# Side-chain replacements in a nanobody against a bacterial dioxygenase

The target was 1,2-dihydroxy-3-keto-5-methylthiopentene dioxygenase from Gammaproteobacteria: MTQLYRDIDHAYRLRLCDTERSCIGARLAGIGVHYDHVPLPAVVFDEESRPDEIIGSYIEPLDRLMASMPRVALDVASVSISHPRRETIERELMVEHAHDAVESQVMVHGAGVLFMRTADTVFALSCEPGDYVRVPPGLRHWFRMDSSRSFRTIRFFENEARPRLSHRGEDMRGLFELVGDGLRETPGQSI

The starting binder was a nanobody (VHH): QVQLQESGGGLVQPGGSLRLSCAASGLTGSVRLRSWYRQAPGKERELVATTNYIDGRTQYADSVKGRFTISRDNAKNTVSLQMNSLKPEDTAVYYCNLWTSGGGIAYKYWGQGTQVTVSS

Predicted starting complex, target first:
């Protein structure tokens, strides 16, 4: 279940903010982030599944998601638990960074938390399969994998432009703590 | 270069029929999906019909079910939309799209659109 959290008083403590998808979308739109959710067909993939097969299995919901875009290219990004660089990638994803172009992805396997820093606060979005996020250029963000330590996304390249790193900040591992009732995650967990 | 060419639009009376065609040239990779969308003035582009090349399924918007039929001719790389029992609310620019994939990358292409006007 997708949930949005917000930092409390710049204290590195995340409180549940929104659980209803339309409210999550409206709040993220306020910081220039487009959020949507696309119901996905139930499909099982393994490490040997080809990217073209993965794309093909989701092509109908992807087409609808992209209906207003004149030019789009897609590829697949996968991190499995057996990936030889998994630990390095996991650490690198937790480093705060920004890109010089739009970064758009839909999660198709796994789960994790997308953190987004603004001048006023940090938002944390718990992502699940079907969640689409479009991050504007320059927005500081990082990503924490869930306990499965694997995920798969389909990436979108608007006008076929691939985003490049424009900022690299600090390692954000363990700096934030989840607080309050009704959390999907364990209260007091550092993330 | 992949190119899509729509044809068959025009002016028709309510209750009439039109057949739209969309020919594709320059294809690379495998075709995964072809769809028809439409956009009326002041409205967002909406899906009309889809043919999925992977599982063979077709889908239709509720507003056109029973009246419109999507079909394909793979030898000519053409997809068609047979539109029967046309209504004034079907007036729009109709666009075909196409998705191809190969080498782990997929691309979406659009035609330029063809005007359909249903008016008495």
């Amino acid at each position: 279940m997708t949930q949005l959290y917000r930092d409390i008083d710049h204290a590195y403590r995340l409180r549940l903010c929104d659980t209803e998808r339309s409210c999550i979308g409206a709040r993220l739109a306020g910081i220039g982030v487009h959020y949507d959710h696309v119901p996905l067909p139930a499909v099982v993939f393994d490490e040997e599944s080809r990217p073209d097969e993965i794309i093909g299995s989701y092509i109908e919901p992807l087409d609808r998601l992209m209906a207003s875009m004149p030019r789009v290219a897609l590829d697949v990004a996968s991190v499995s638990i057996s990936h030889p660089r998994r630990e390095t990638i996991e650490r690198e994803l937790m480093v705060e960074h920004a890109h010089d172009a739009v970064e758009s992805q839909v999660m198709v396997h796994g789960a994790g938390v997308l953190f987004m820093r603004t001048a006023d606060t940090v938002f944390a979005l718990s992502c699940e399969p079907g969640d689409y996020v479009r991050v504007p250029p320059g927005l500081r963000h990082w990503f924490r994998m869930d306990s499965s330590r694997s995920f798969r996304t389909i990436r979108f390249f608007e006008n076929e432009a691939r985003p490049r790193l424009s900022h690299r900040g600090e390692d954000m591992r363990g700096l934030f703590e989840l607080v309050g009732d009704g959390l999907r995650e364990t209260p007091g967990q550092s993330i | 270069q992949v190119q899509l060419q729509e044809s068959g639009g025009g002016l028709v009376q309510p209750g009439g029929s039109l057949r739209l065609s969309c020919a594709a040239s320059g294809l690379t990779g495998s075709v995964r999906l072809r769809s028809w969308y439409r956009q009326a003035p002041g409205k967002e582009r909406e899906l009309v019909a889809t043919t999925n090349y992977i599982d063979g399924r077709t889908q239709y918007a509720d507003s056109v079910k029973g009246r419109f039929t999507i079909s394909r001719d793979n030898a000519k790389n053409t997809v068609s939309l047979q539109m029967n029992s046309l209504k004034p609310e079907d007036t729009a620019v109709y666009y075909c799209n196409l998705w191809t994939s190969g080498g782990g990358i997929a691309y979406k292409y659009w035609g330029q659109g063809t005007q359909v006007t249903v008016s008495s």

The site combined a helical stretch of the target, including D52, I55, G56, I59, E60, D63 and R64, with a loop leading into the strand from V72 to V76. E160 and R162 lay on another loop nearby. Residues are numbered sequentially along each chain, without an antibody numbering scheme.

In the starting complex, binder L33 in CDR1 rested on the helix, while N52, R57 and Q59 in CDR2 gathered around target E60. Binder S35, Y37, N97 and W99 hydrogen-bonded to target D63, and CDR3 ran alongside the target strand.

All structures and effects described here were computed, not measured by experiment. Each step was compared with the baseline, meaning the best design up to that point.

## Step 1: S101->I

With S101->I, the complex was predicted to be more tightly bound. The CDR3 serine had only grazed target D52, whereas isoleucine lay against both D52 and I55. Added nonpolar contact with the helix probably helped, although binder I54 lost its contact with target G56. This design became the baseline.

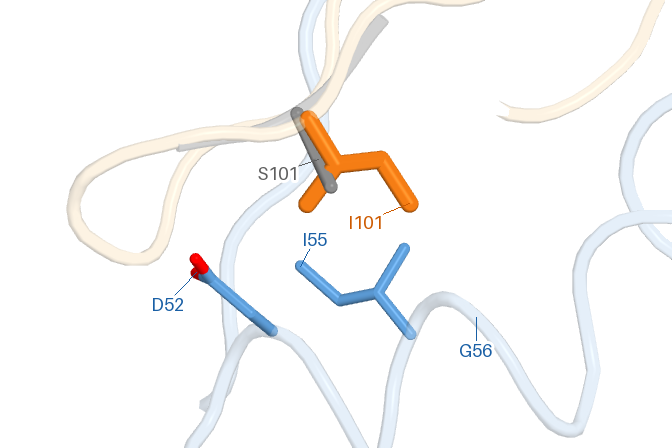
S101->I beside target D52, I55 and G56, with the old side chain in gray, the new one in orange and target residues in blue. Throughout, dashed lines are the polar contacts of just the one model drawn; the text counts only contacts that most of the models share.

## Step 2: I54->V

Upon I54->V, the modelled complex formed about as readily. In this baseline the CDR2 isoleucine had no lasting contact with the target, and neither did valine. Removing a carbon there apparently cost little, and the baseline was kept.

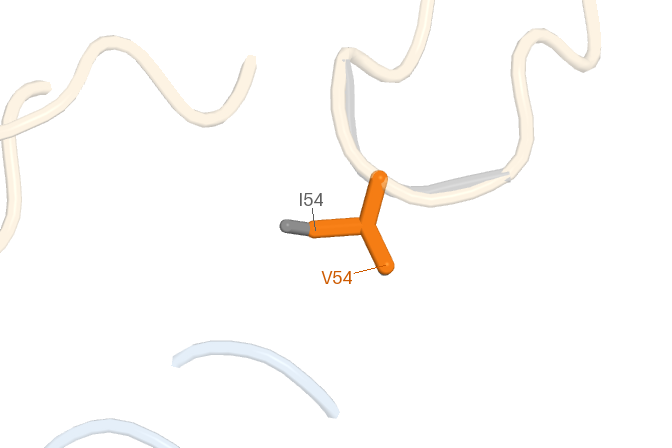
I54->V, with no target residue close enough to be drawn.

## Step 3: R57->P

R57->P in the binder was expected to lower affinity. The CDR2 arginine had formed a salt bridge with target E60, while proline made no consistent contact. The lost charge pair may explain the result, though proline also restricts the backbone and could have disturbed the loop. The binder kept R57.

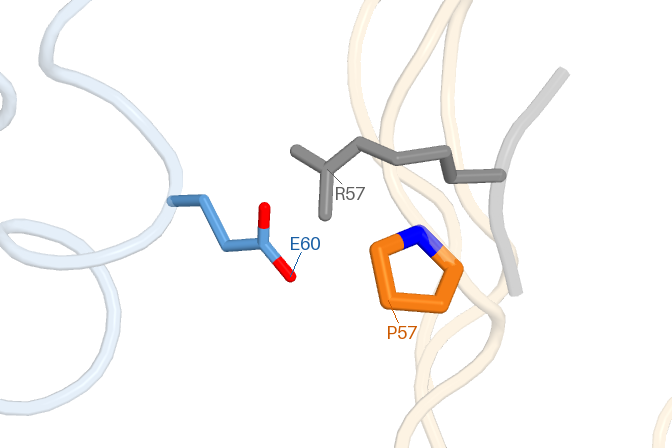
R57->P near target E60.

## Step 4: L33->F

The prediction was that L33->F weakened binding greatly. The CDR1 leucine had nestled against target I59, E60 and D63. Phenylalanine met G56 and I59 instead, and the binder settled in a different position.

Binder R32 gained a salt bridge to target D52, but binder S35, Y37 and L47 lost contacts with target D63, A67 and R64, respectively. The rigid ring seemed to fit poorly where leucine had sat, and it was not kept.

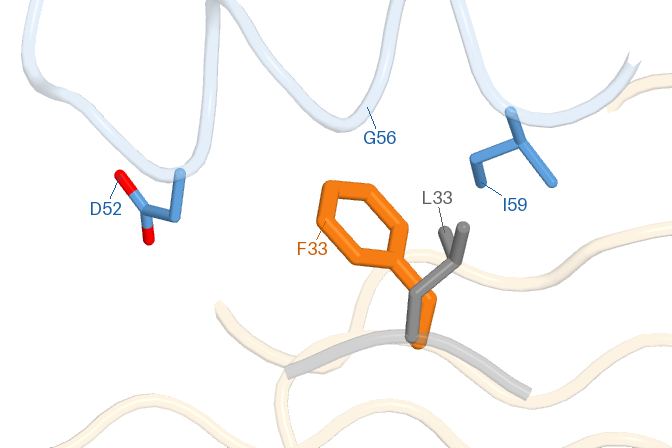
L33->F with target D52, G56 and I59, the old binder overlaid on the new pose.

## Step 5: L33->R

Variant L33->R showed a large loss in predicted affinity. Arginine still reached target I59 and formed a salt bridge with D63, but it gave up leucine's close fit against E60 and D63. Binder S35, Y37 and L47 lost the same contacts as in the previous step. A complementary charge apparently could not make up for the wrong shape, so L33 stayed.

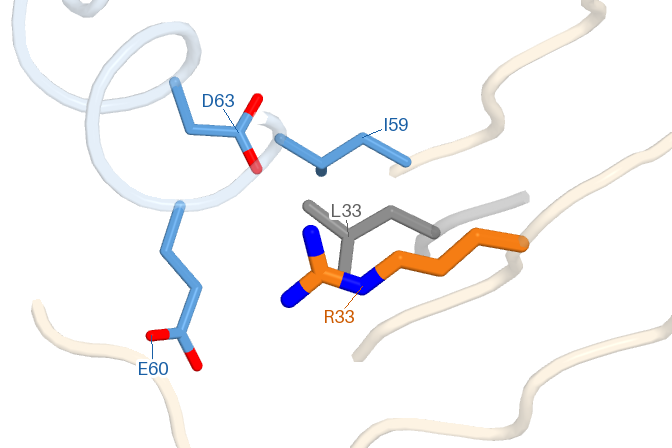
L33->R among target I59, E60 and D63.

## Step 6: Y107->G

With Y107->G, the modelled complex seemed far more loosely bound. The CDR3 tyrosine had covered target A73 and E160, while glycine merely brushed V72. Binder L33, S35 and Y37 also lost contacts with target D63, although binder K108 gained a salt bridge to it. Removing the ring probably cost both buried surface and loop rigidity. The baseline was unchanged.

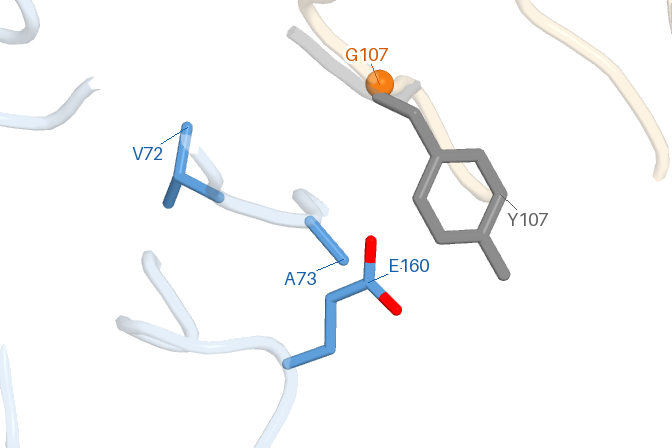
Y107->G near target V72, A73 and E160.

## Step 7: K108->W

Upon K108->W, the complex was predicted to form much less readily. The CDR3 lysine had hydrogen-bonded to the backbone of target M66 and M69, lain against V72 and paired with that residue's backbone.

The tryptophan variant could not be placed reliably on the target, so its contacts were unknown. A bulky ring plausibly could not stand in for a slender chain with a charged tip. K108 was retained.

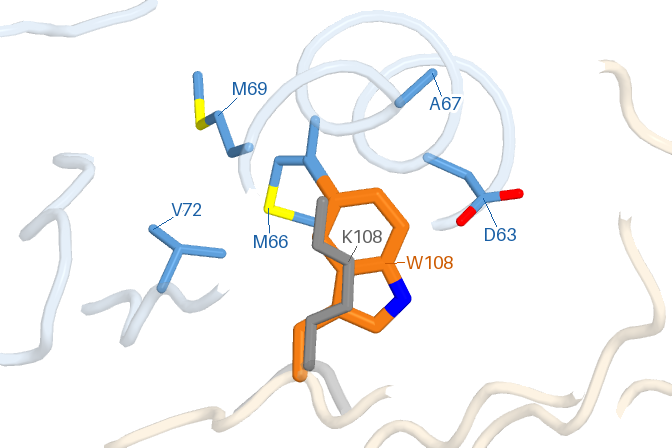
K108->W with target D63, M66, A67, M69 and V72.

## Step 8: N52->T

N52->T in the binder was expected to lower affinity sharply. The CDR2 asparagine had hydrogen-bonded to target E60, and threonine touched E60 without making that bond. Its shorter, branched side chain probably could not put a donor in the same place. Binder K108 also traded its bond to target M69 for interactions with D63. The replacement was dropped.

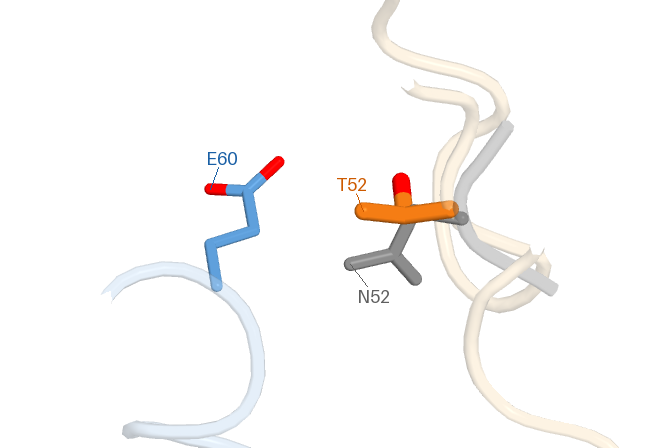
N52->T beside target E60.

## Step 9: R32->L

According to the prediction, R32->L strengthened binding. The CDR1 arginine had only skimmed target D52 and G56, whereas leucine settled against G56 and I59. Glycine leaves an exposed patch on a helix, and a nonpolar side chain likely suited that patch and the neighbouring isoleucine.

Binder I54 regained contact with target G56, and binder K108 exchanged its bond to target M69 for a salt bridge with D63. Binder G103 lost its backbone hydrogen bond to target D52. The new baseline carried both S101->I and R32->L.

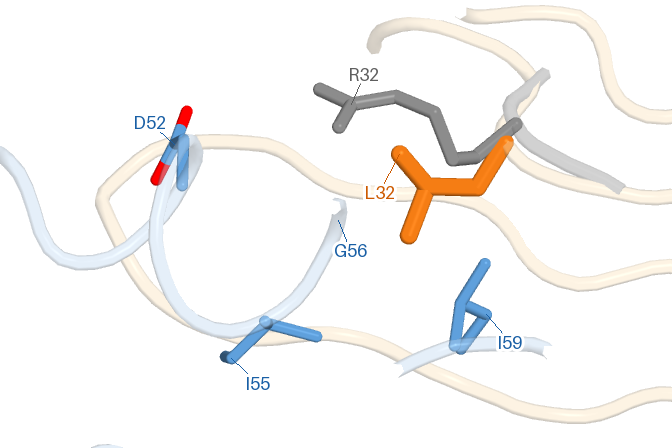
R32->L with target D52, I55, G56 and I59.

## Step 10: N97->E

Variant N97->E suffered a large drop in computed affinity. The CDR3 asparagine had hydrogen-bonded to target D63, and glutamate instead put a negative charge beside that aspartate. Repulsion was the likely cause, and binder L33, Y37 and L47 each lost contact with a residue of the target helix. N97 stayed.

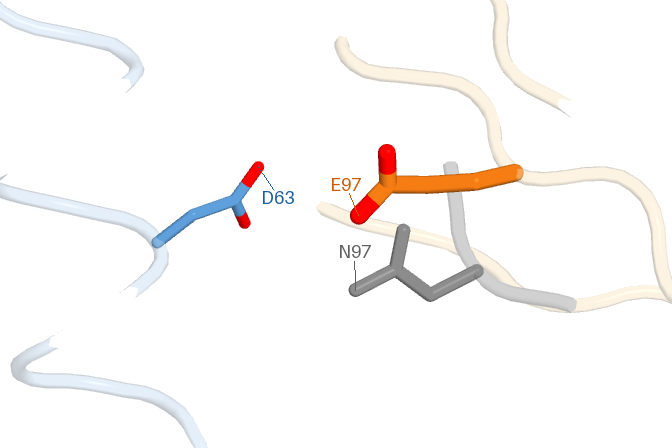
N97->E next to target D63.

## Step 11: L33->F

With L33->F, now alongside L32, the complex was predicted to be much more loosely bound. Phenylalanine again gave up target E60 and D63 for G56, keeping I59. Binder Q59 lost its hydrogen bond to target E60, and binder W99 and I101 lost close contact with target D63 and I55, respectively. The poor fit thus appeared with either residue at position 32, and the baseline stood.

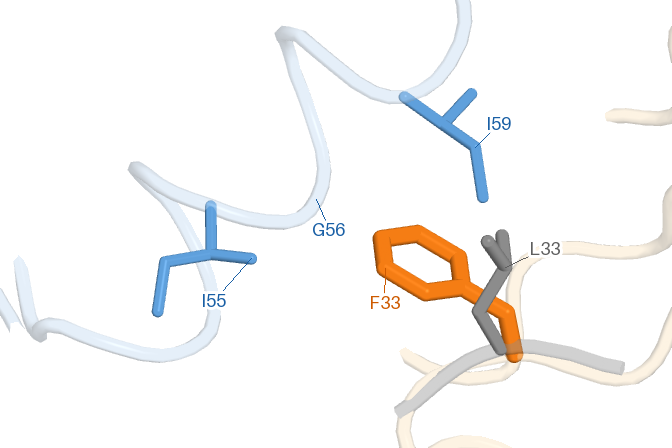
L33->F with target I55, G56 and I59, the old binder overlaid on the new pose.

## Step 12: L33->Y

Upon L33->Y, the modelled complex formed less readily. Tyrosine preserved leucine's contacts with target I59, E60 and D63, which may be why it cost less than phenylalanine. However, binder Q59 and G104 lost hydrogen bonds to target E60 and D52, and binder I101 left target I55.

A new bond from binder N52 to the backbone of target G56 apparently did not compensate. Every larger residue tried at position 33 seemed to unsettle the surrounding interface, and leucine remained.

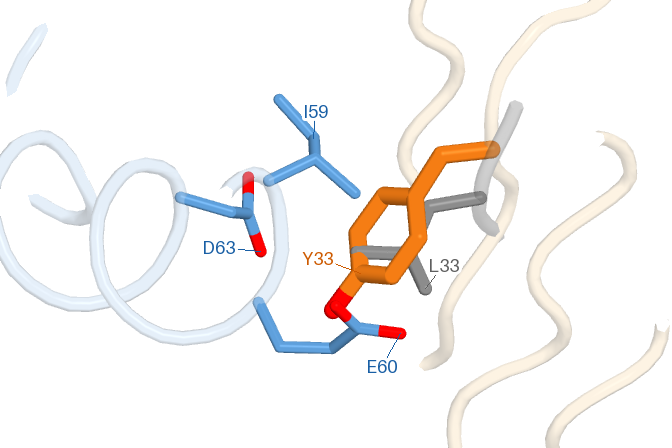
L33->Y among target I59, E60 and D63.

## Step 13: Y107->S

Y107->S in the binder was expected to reduce affinity. Serine hydrogen-bonded to target R71 but gave up the ring's contacts with A73 and E160. The binder moved, bringing its R57 to target P41 and S57, while its L33 and Y37 lost close contact with target D63. As with glycine, a small residue seemed unable to replace the broad surface of tyrosine, so Y107 was kept.

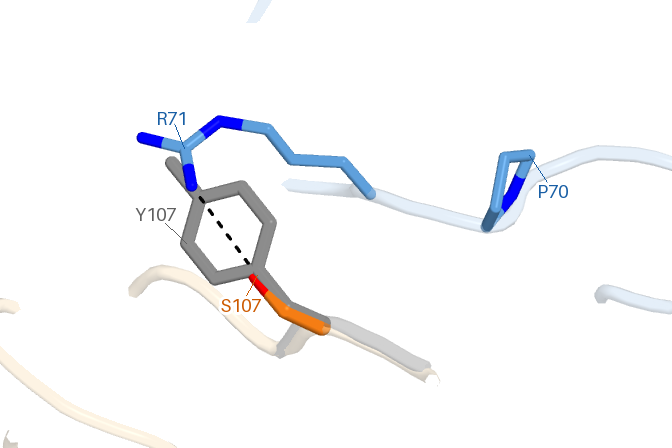
Y107->S with target P70 and R71, the old binder overlaid on the new pose.

## Step 14: I54->D

The calculation suggested that I54->D left binding roughly unchanged. Isoleucine had touched target G56 in this baseline, and aspartate made no lasting contact. Binder Q59 lost its hydrogen bond to target E60, but binder D55 no longer sat near that like charge, so the effects may have offset each other. As with valine, position 54 appeared tolerant. The baseline was retained.

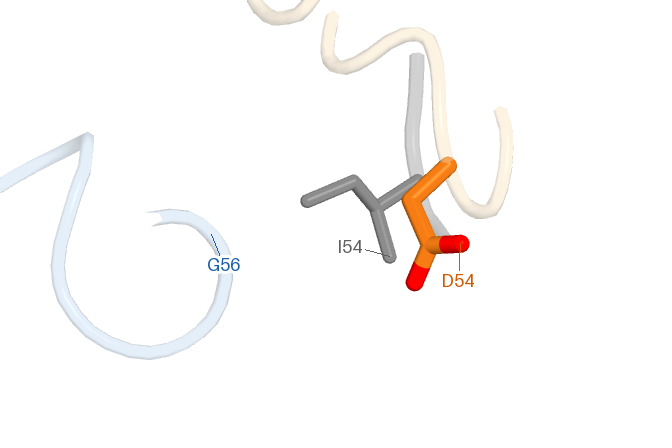
I54->D near target G56.

## Step 15: I101->A

Variant I101->A showed essentially no change in predicted affinity. Alanine kept the contact with target D52 and lost the one with I55. This refined the reading of step 1: reaching I55 was apparently dispensable in this baseline, and a nonpolar group against D52 may have been enough. With no gain from the change, I101 stayed.

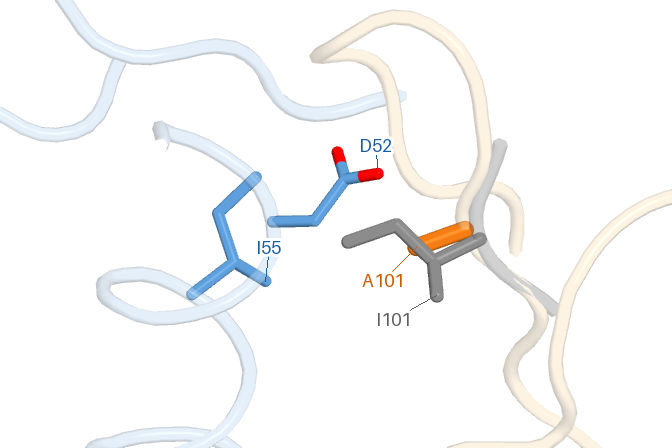
I101->A beside target D52 and I55.

## Step 16: I105->T

With I105->T, the modelled complex seemed just as tightly bound. The CDR3 isoleucine had made only glancing contact with target D52, A73, L74 and R162, and threonine did the same while also brushing D75. So lightly engaged a position probably had little preference between polar and nonpolar groups. The baseline was unchanged.

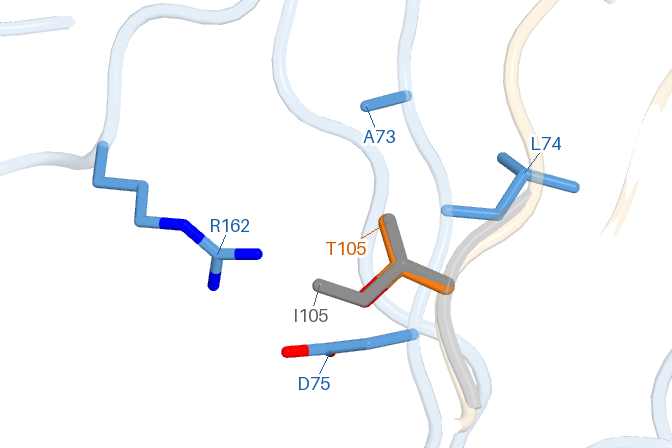
I105->T near target A73, L74, D75 and R162.

## Step 17: S35->M

Upon S35->M, the complex was predicted to form far less readily. The CDR1 serine was by now only just in contact with target D63, and methionine only grazed I59, so direct contacts explained little.

Nearby, binder L33 lost target E60 and D63, while binder L32 moved from target I59 toward D52 and I55. The longer side chain probably crowded its neighbours out of place. S35 was kept.

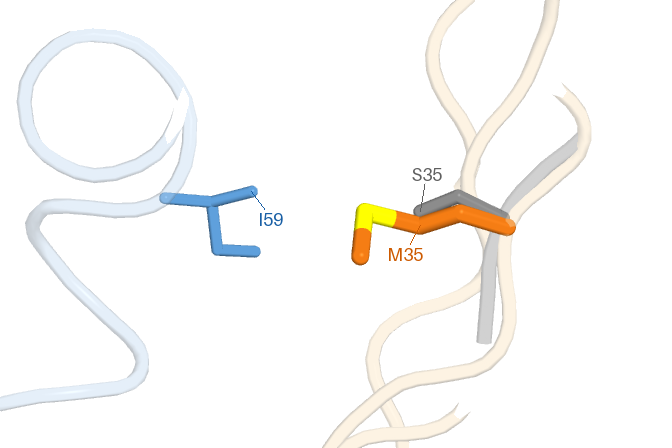
S35->M near target I59, the old binder overlaid on the new pose.

## The resulting design

The best design carried R32->L and S101->I. It was predicted to bind far better than the starting nanobody, with a confidently modelled interface.

Its sequence was: QVQLQESGGGLVQPGGSLRLSCAASGLTGSVLLRSWYRQAPGKERELVATTNYIDGRTQYADSVKGRFTISRDNAKNTVSLQMNSLKPEDTAVYYCNLWTIGGGIAYKYWGQGTQVTVSS

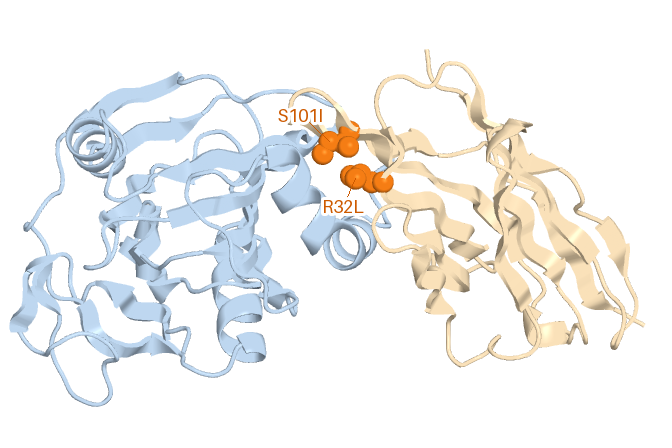
The whole final complex, with the target in pale blue, the binder in pale orange and the side chains that differ from the start as orange spheres.

## What this target wants from a binder

Along the target helix, the predictions favored nonpolar side chains of moderate size. Binder L32 covered target G56 and I59, and either isoleucine or alanine served at binder position 101 against target D52. Position 33 preferred leucine over the aromatic rings and arginine tried, and position 35 preferred small serine over methionine.

At target E60 and D63, the predictions favored well-placed hydrogen-bond donors and positive partners. Binder N52 and Q59 served E60, and R57 was better kept than changed to proline. Binder Y37, N97, W99 and K108 surrounded D63, though Q59, Y37 and W99 were never varied. An acidic residue at binder position 97 and threonine at 52 were both strongly disfavored.

Along the target strand, the modelled interface rested on backbone pairing from binder A106 and K108 to target L74 and V72, with the ring of binder Y107 over target A73 and E160. The predictions favored keeping a large side chain at 107 and avoiding tryptophan at 108, while binder positions 54 and 105 tolerated the replacements tried. Overall, they favored adding nonpolar contact at loosely engaged positions over the helix while preserving the close fit around target E60 and D63.